Client: A tryptophan sits on a strand at this site, with a glutamate nearby and a patch of nonpolar side chains beyond. The target is a YopX domain-containing protein from Campylobacter concisus.

Its sequence: MTTQEKIDIIKFYDEGREIEIRCKDSDNAWSKYDNNLCGDFDFRAFEYRINPRKFKVGDVVISKKLEGKILYQHAIETIDDIRIDFYIVNAGSRLPFESEDKFIKINEVLWYFESLGQDGYWKKTNIRMSFLEAKKEFESDESVLRYEPIYAMGFRLKEQQ

My starting design, a 93-residue minibinder: QKIDIVVNRYKDGDRDIGVVEVDLDDFDKDGDTYEGEFDAEDLDLDDDDGLTIIIYINDDGEVEVEVESDDKDYSSYASRIDDNIIVIVLKEN

Predicted starting complex, target first:
Amino acid sequence: MTTQEKIDIIKFYDEGREIEIRCKDSDNAWSKYDNNLCGDFDFRAFEYRINPRKFKVGDVVISKKLEGKILYQHAIETIDDIRIDFYIVNAGSRLPFESEDKFIKINEVLWYFESLGQDGYWKKTNIRMSFLEAKKEFESDESVLRYEPIYAMGFRLKEQQ
Amino acid sequence: QKIDIVVNRYKDGDRDIGVVEVDLDDFDKDGDTYEGEFDAEDLDLDDDDGLTIIIYINDDGEVEVEVESDDKDYSSYASRIDDNIIVIVLKEN
């Protein structure tokens, strides 16, 4: 670990982020670091990391329970910050870590897309597709000026067979 | 049956979704065709004329739509997303 990485670990702990600890050069499982129980940071004897989370700042997520439903304003959440036991999402709302498995990134689900042609008309895709599939289809097509997901028609999970 | 008419608008680079819920029973039915007329204000549209929405529902429940306005040209498309929910998207061309 660099000096800056060590400084960042200490800073994140002071800011209330969950830090994990294990013996250096070991296959031991990561455990929660607590200064009162584990002692002061000792980077010669231990490894430390920020508790890895499913989502990162900037990810755009949606609840899996909304599959196939009309999506209204604010149904789609952007991860704005990560705190000790929750994400901060749109408008400062909290998303607890224990709920993170109920959410999925919007680029990992299937949407209907709409596209604007050079003829000035919008068209809907016949099937739902991922953002990656839409990029592949529409960005190679010179007749398409822009394309966007149709959030109002809802999404499907890829493994819903 | 309830129908949600979704008006996709772009205001200052932001996507805005207006949703107007209507009842299919208020449409004039002729066979598989349902015709309804709407004031532009009711759909939160900037249109000097009303809109005529024509919905086609086949025996399998599949939905198609046409939209007519004397003032503006629209792209429209529809999908059934639930047994009780039809979504119609209107986009000004």

Consultant: That tryptophan is the target's Trp122, and the binder's Ser75, Tyr77 and Lys91 all rest against it. Every structure and outcome here is computed, not measured in a laboratory. Each mutant builds on the best design so far and is compared with it.

Client: Is the Y77Q/S79V mutant predicted to be better, worse or a tie?

Consultant: Far worse, with no reliable placement on the target. On strand 7, Tyr77 hydrogen-bonds to the target's Glu114 and lies against Trp122, Lys123, Lys124 and Ile150, while Ser79 touches the target's Met153. Glutamine probably cannot replace that broad ring, though the valine may contribute to the loss.

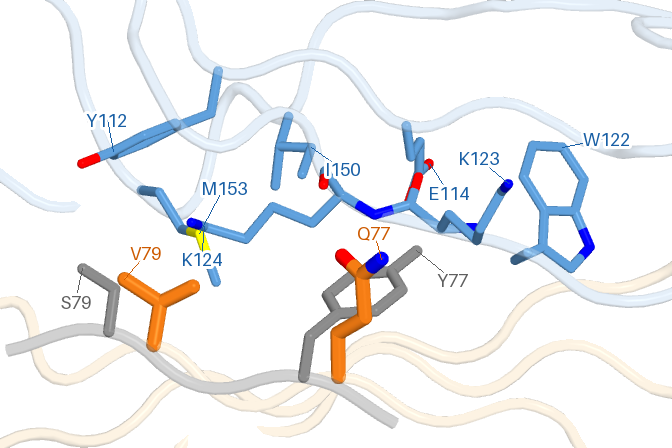
Y77Q/S79V overlaid on the earlier pose near the target's Glu114, Trp122 and Met153, with old side chains gray, new ones orange and target residues blue. Throughout, dashed lines are the polar contacts of just the one model drawn; the discussion ignores those that don't recur across predictions.

Client: Does D4L/Y10A/V87T strengthen or weaken the modelled complex?

Consultant: Weakens it greatly, leaving the binding position uncertain. On strand 1, Asp4 touches the target's Ile70 and Tyr10 hydrogen-bonds to its Glu148. Val87, on strand 8, sits against the target's Ile70, Ala152 and Met153. Alanine cannot make the hydrogen bond, and threonine brings a hydroxyl to a nonpolar patch; either could be costly.

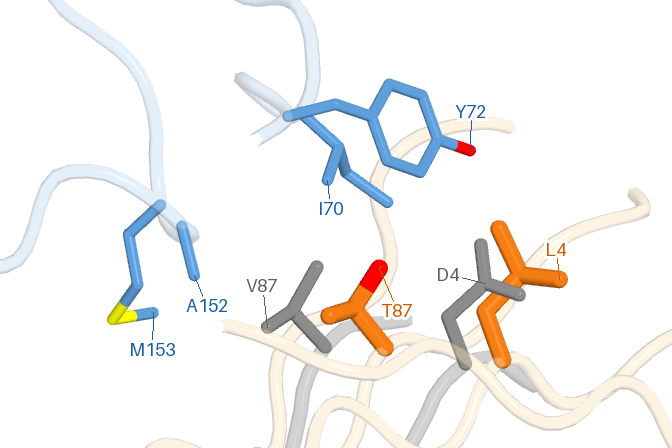
V87T and D4L beside the target's Ile70, Tyr72, Ala152 and Met153.

Client: Is predicted binding gained or reduced with D73E/Y77W/K91Y?

Consultant: Sharply reduced, and no dependable pose emerges. The binder's loop residue Asp73 hydrogen-bonds to the target's Tyr121, and Lys91 on strand 8 forms a salt bridge with the target's Glu114. Tyrosine removes that positive charge, while tryptophan may be too bulky for Tyr77's place.

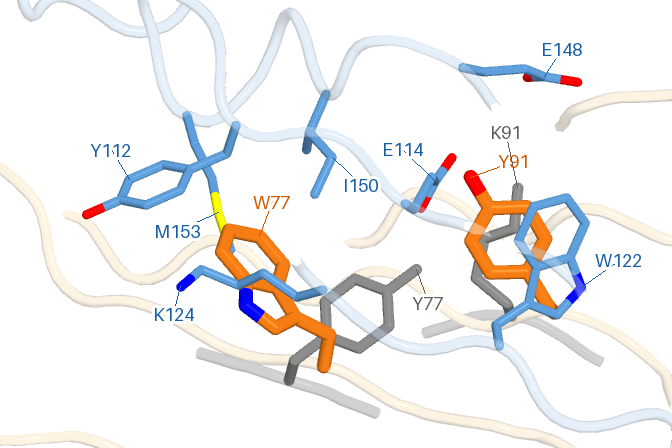
Y77W and K91Y overlaid on the earlier pose near the target's Glu114, Trp122 and Lys124.

Client: Does V6Q/Y77D improve the expected affinity?

Consultant: No, it drops steeply, without a convincing fit. Val6 on strand 1 loses the nonpolar character that suits the target's Ala152. Aspartate at 77 would replace a ring with a negative charge near the target's Glu114, plausibly repelling it.

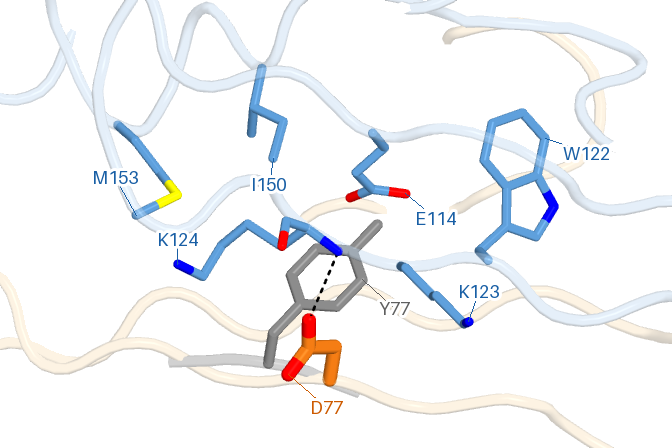
Y77D near the target's Glu114, Trp122, Lys124 and Ile150.

Client: How do the predictions tag D4R/N93F?

Consultant: Worse. Phe93, at the binder's tail, touches the target's Tyr121 just as asparagine does, but Arg4 gives up the contact with its Ile70. Elsewhere, Val6 leaves the target's Ala152, Val87 leaves Ile70, and the binder's Arg15 loses its salt bridge to Glu148. The added ring apparently cannot compensate.

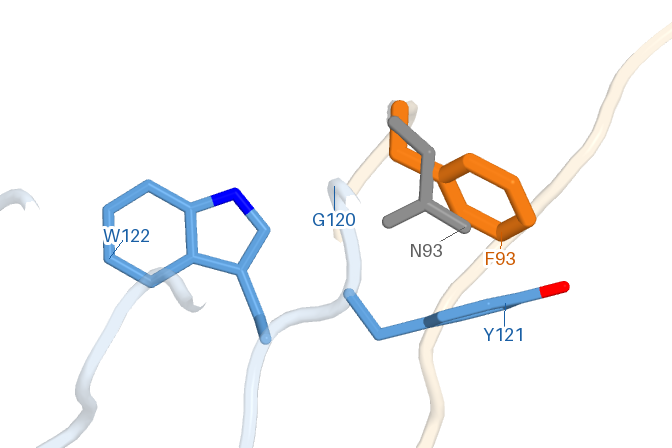
N93F beside the target's Gly120, Tyr121 and Trp122.

Client: Is the computed complex stronger or weaker with V87M?

Consultant: Much weaker, with no trustworthy pose. This lone substitution shows how sensitive position 87 is. Methionine is also nonpolar, so valine's compact shape probably matters against the target's Ile70, Ala152 and Met153.

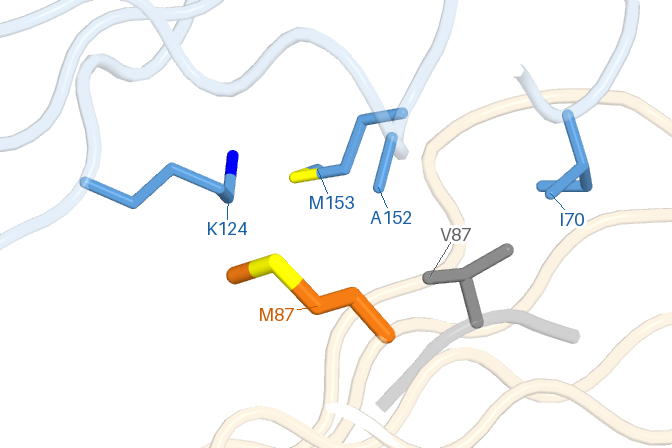
V87M among the target's Ile70, Ala152 and Met153.

Client: Does V87I/K91I gain or lose binding in the model?

Consultant: It loses a great deal, and the binder finds no settled position. Isoleucine adds just one carbon at 87, which might crowd that patch. At 91, however, it removes the charge that pairs with the target's Glu114, so the blame cannot be assigned.

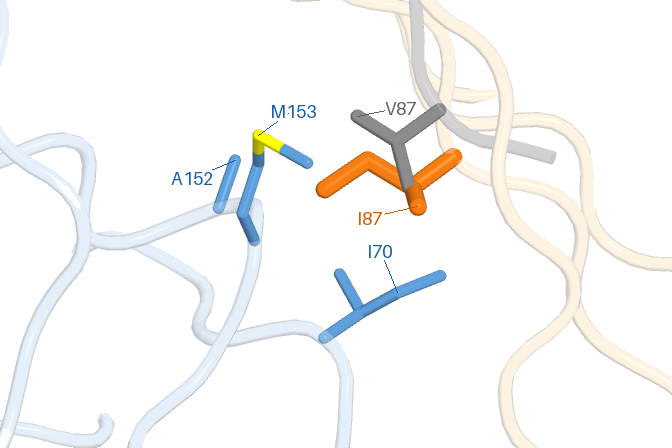
V87I beside the target's Ile70, Ala152 and Met153.

Client: Can you tell me whether N8F/S75R/I81T raises predicted affinity?

Consultant: Yes, it improves, and this becomes the best design so far. On strand 1, Asn8 only grazes the target's Glu114, whereas Phe8 nestles against its Ile70, Tyr72 and Ala152. On strand 7, Arg75 trades serine's hydrogen bond to the Trp122 backbone for a salt bridge with Glu114, still resting on the tryptophan. Thr81 keeps the target's Ile70 but lets go of Met153.

The binder also shifts. Val6 moves from Ala152 to Ile70, Val89 reaches the target's Ile150, and Asp82 pairs with its Arg156, while the Asp4 contact with Ile70 and the Arg15 salt bridge disappear. A ring on a nonpolar patch and new charge pairs are plausible gains, but no single substitution can take the credit.

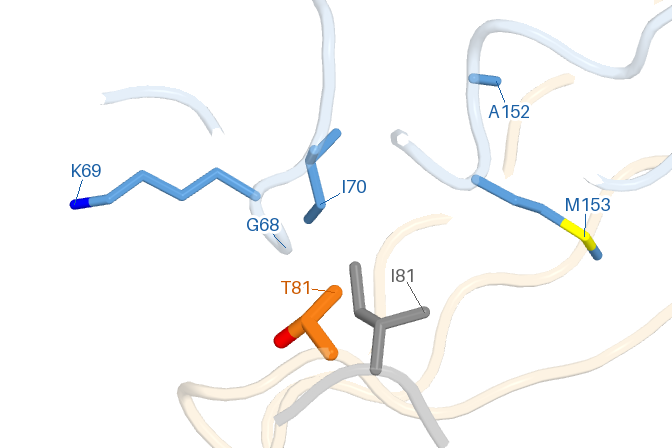
I81T near the target's Lys69, Ile70 and Met153.

Client: What is the predicted verdict on D4E/D73M: better, worse or tie?

Consultant: Better, so both substitutions carry forward. In the shifted pose, neither the strand position 4 nor the loop position 73 touches the target consistently, before or after. The contacts don't explain this gain.

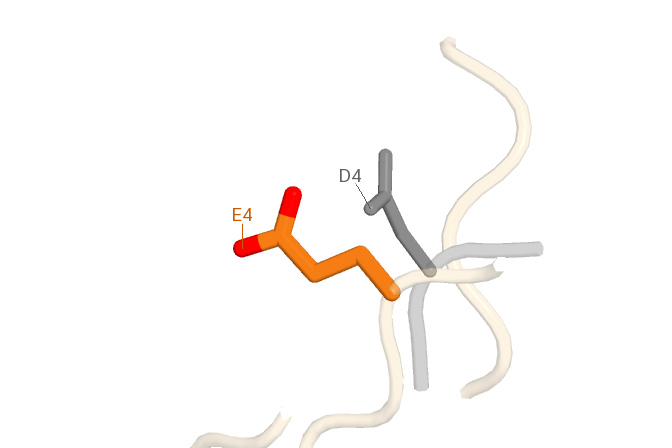
D4E, with no target residue close enough to draw.

Client: Does R75V/T81Q tighten or loosen the predicted complex?

Consultant: Loosens it drastically; no pose is credible. Valine cannot make Arg75's salt bridge to the target's Glu114 and offers Trp122 less surface. Glutamine is longer than Thr81 and may fit poorly beside the target's Ile70.

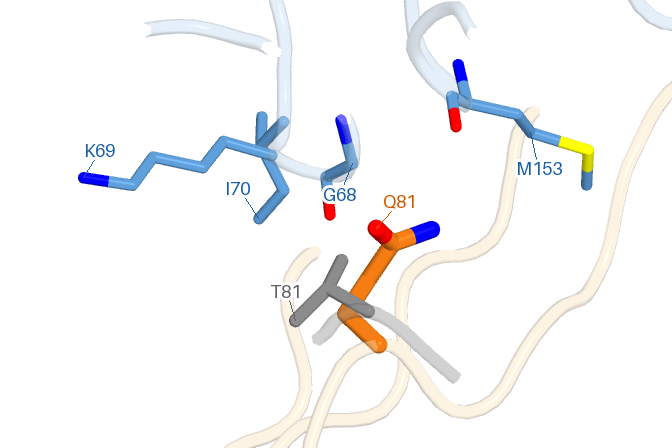
T81Q overlaid on the earlier pose near the target's Gly68, Lys69, Ile70 and Met153.

Client: With Y77F/D82R/V89K, is expected binding gained or reduced?

Consultant: Heavily reduced, with the placement unresolved. Phenylalanine lacks the hydroxyl Tyr77 offers the target's Glu114. Arginine in the loop at 82 reverses the charge facing its Arg156, and lysine on strand 8 puts a charge where Val89 meets its Ile150 and Met153. Any of these could hurt.

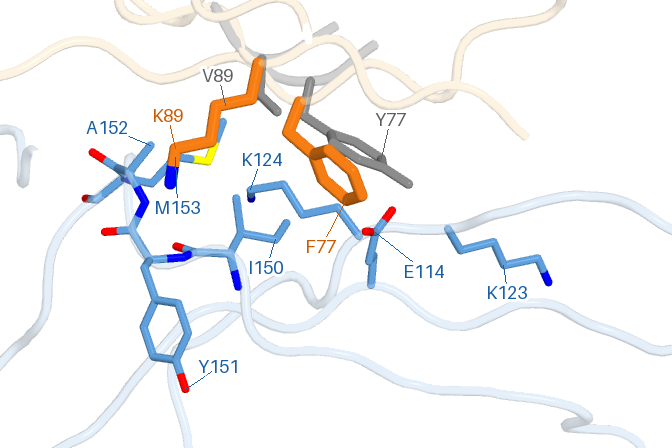
Y77F and V89K overlaid on the earlier pose near the target's Glu114, Ile150 and Met153.

Client: Does computed affinity improve with D82Q?

Consultant: No, it drops. Gln82 still rests on the target's Gly68 and keeps their backbone-to-backbone hydrogen bond, but the salt bridge to Arg156 is gone. New contacts from Val6 and Arg15 to the target's Tyr72 do not make up the difference, suggesting that the negative charge matters.

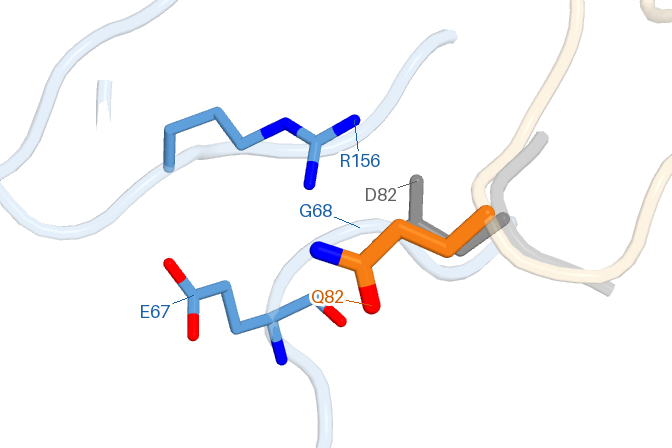
D82Q beside the target's Glu67, Gly68 and Arg156.

Client: Which tag does G50N get in the predictions?

Consultant: A tie, roughly, so Gly50 stays. This loop position makes no lasting target contact either way. Elsewhere, Glu4 picks up the target's Ile70 and Tyr72, and Val19 picks up Tyr72, while Val6 loses Ile70 and Phe8 loses both. Those exchanges may cancel out.

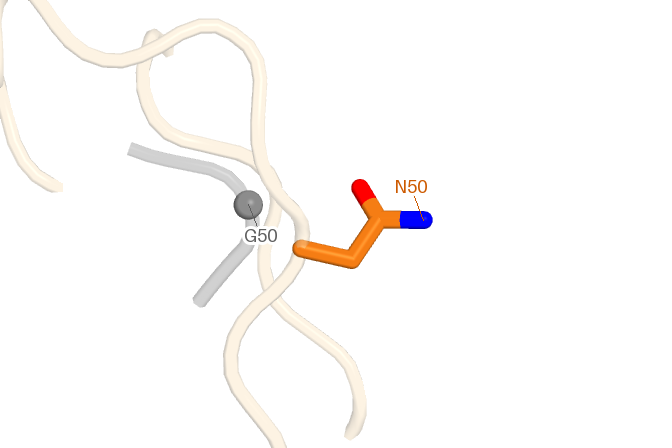
G50N, with no target residue near enough to show.

Client: Does R15Q strengthen or weaken the complex as modelled?

Consultant: Strengthens it, giving a new best design so far. On strand 2, Arg15 only brushes the target's Tyr72 and Gln73, and glutamine brushes just Gln73. Thr81 meanwhile moves from the target's Ile70 to Lys69. Arginine has no salt bridge left to lose here, but the contacts offer no clear reason for the gain.

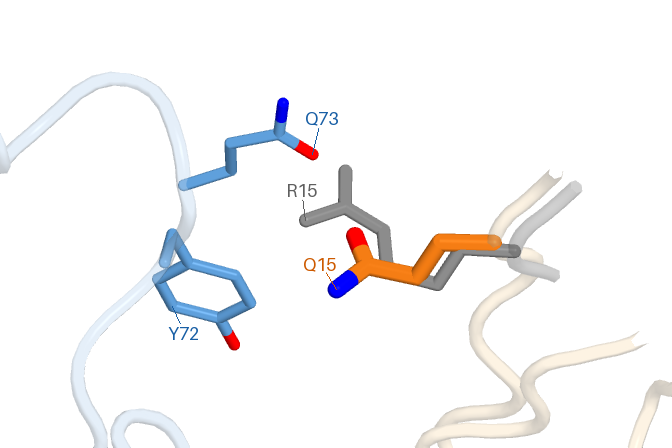
R15Q near the target's Tyr72 and Gln73.

Client: Is binding predicted to be gained or reduced with Q15I/D82R?

Consultant: Reduced. Ile15 skims the target's Gln73 as glutamine does, and Thr81 returns from Lys69 to Ile70. Arg82 keeps the Gly68 contacts and finds a salt bridge with the target's Glu67, but now sets a positive charge beside Arg156. Losing that pairing is the likelier cause, consistent with D82Q.

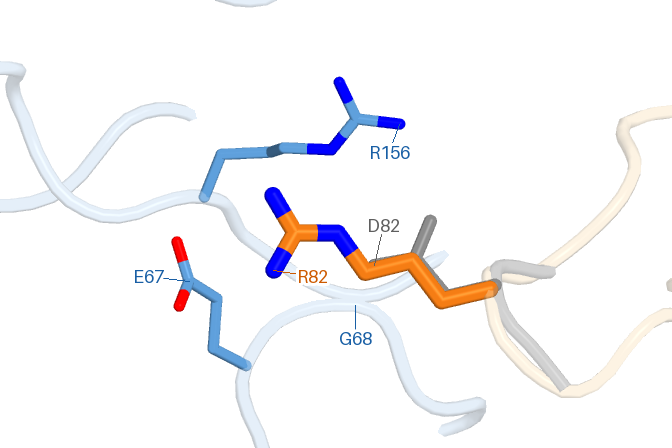
D82R beside the target's Glu67, Gly68 and Arg156.

Client: Would R75S/Y77K improve affinity, going by the predictions?

Consultant: No, it falls a long way, and no pose can be trusted. Serine forfeits Arg75's salt bridge to the target's Glu114. Lysine might pair with that glutamate, but it lacks the ring Tyr77 lays against the target's Lys124 and Ile150.

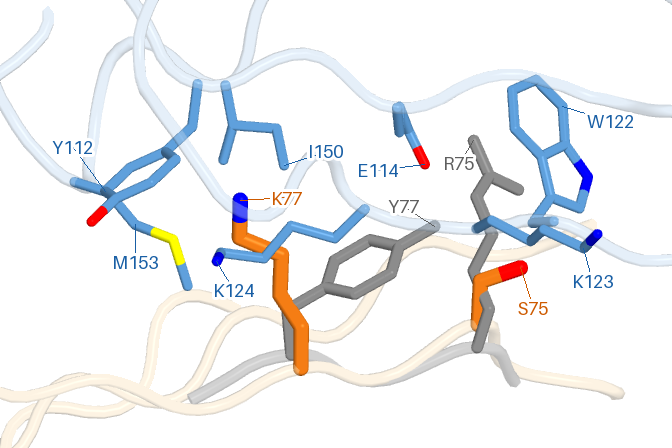
Y77K and R75S overlaid on the earlier pose near the target's Glu114, Trp122, Lys124 and Ile150.

Client: Which design comes out best overall?

Consultant: The one carrying D4E/N8F/R15Q/D73M/S75R/I81T. It is predicted to bind far better than the start, with a confidently modelled interface.

Its sequence: QKIEIVVFRYKDGDQDIGVVEVDLDDFDKDGDTYEGEFDAEDLDLDDDDGLTIIIYINDDGEVEVEVESDDKMYRSYASRTDDNIIVIVLKEN

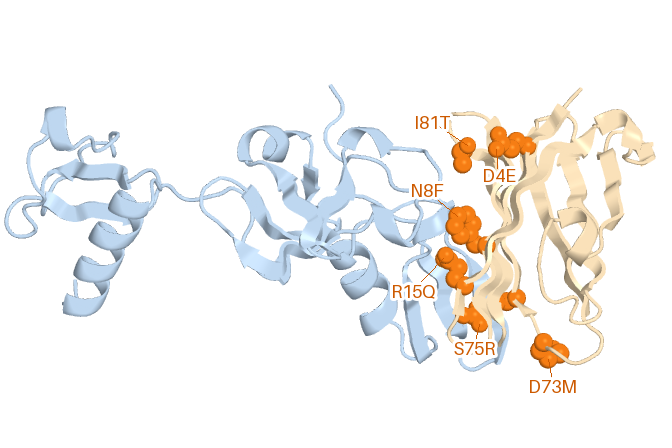
The whole final complex, with the target pale blue, the binder pale orange and side chains that differ from the start as orange spheres.

Client: What does this target want from a binder?

Consultant: The predictions favor nonpolar cover for the target's Ile70, Tyr72, Ile150, Ala152 and Met153. The binder supplies it with a ring at Phe8 and aliphatic side chains at Val6, Ile17, Ile85, Val87 and Val89.

They also favor matched charges: Arg75 and Lys91 at the target's Glu114, with Arg75 resting on Trp122 and Lys91 also reaching Glu148, and Asp82 opposite the target's Arg156. Tyr77 offers both a ring and a hydrogen bond to Glu114. Every mutant replacing it fares far worse, though always alongside other substitutions. Neutral glutamine is preferred to arginine at 15.

On these predictions, avoid a long side chain at 87 and a neutral or positive one at 82, and be wary of replacing Tyr77, removing the positive charges at 75 and 91, or putting polar groups on the nonpolar patch.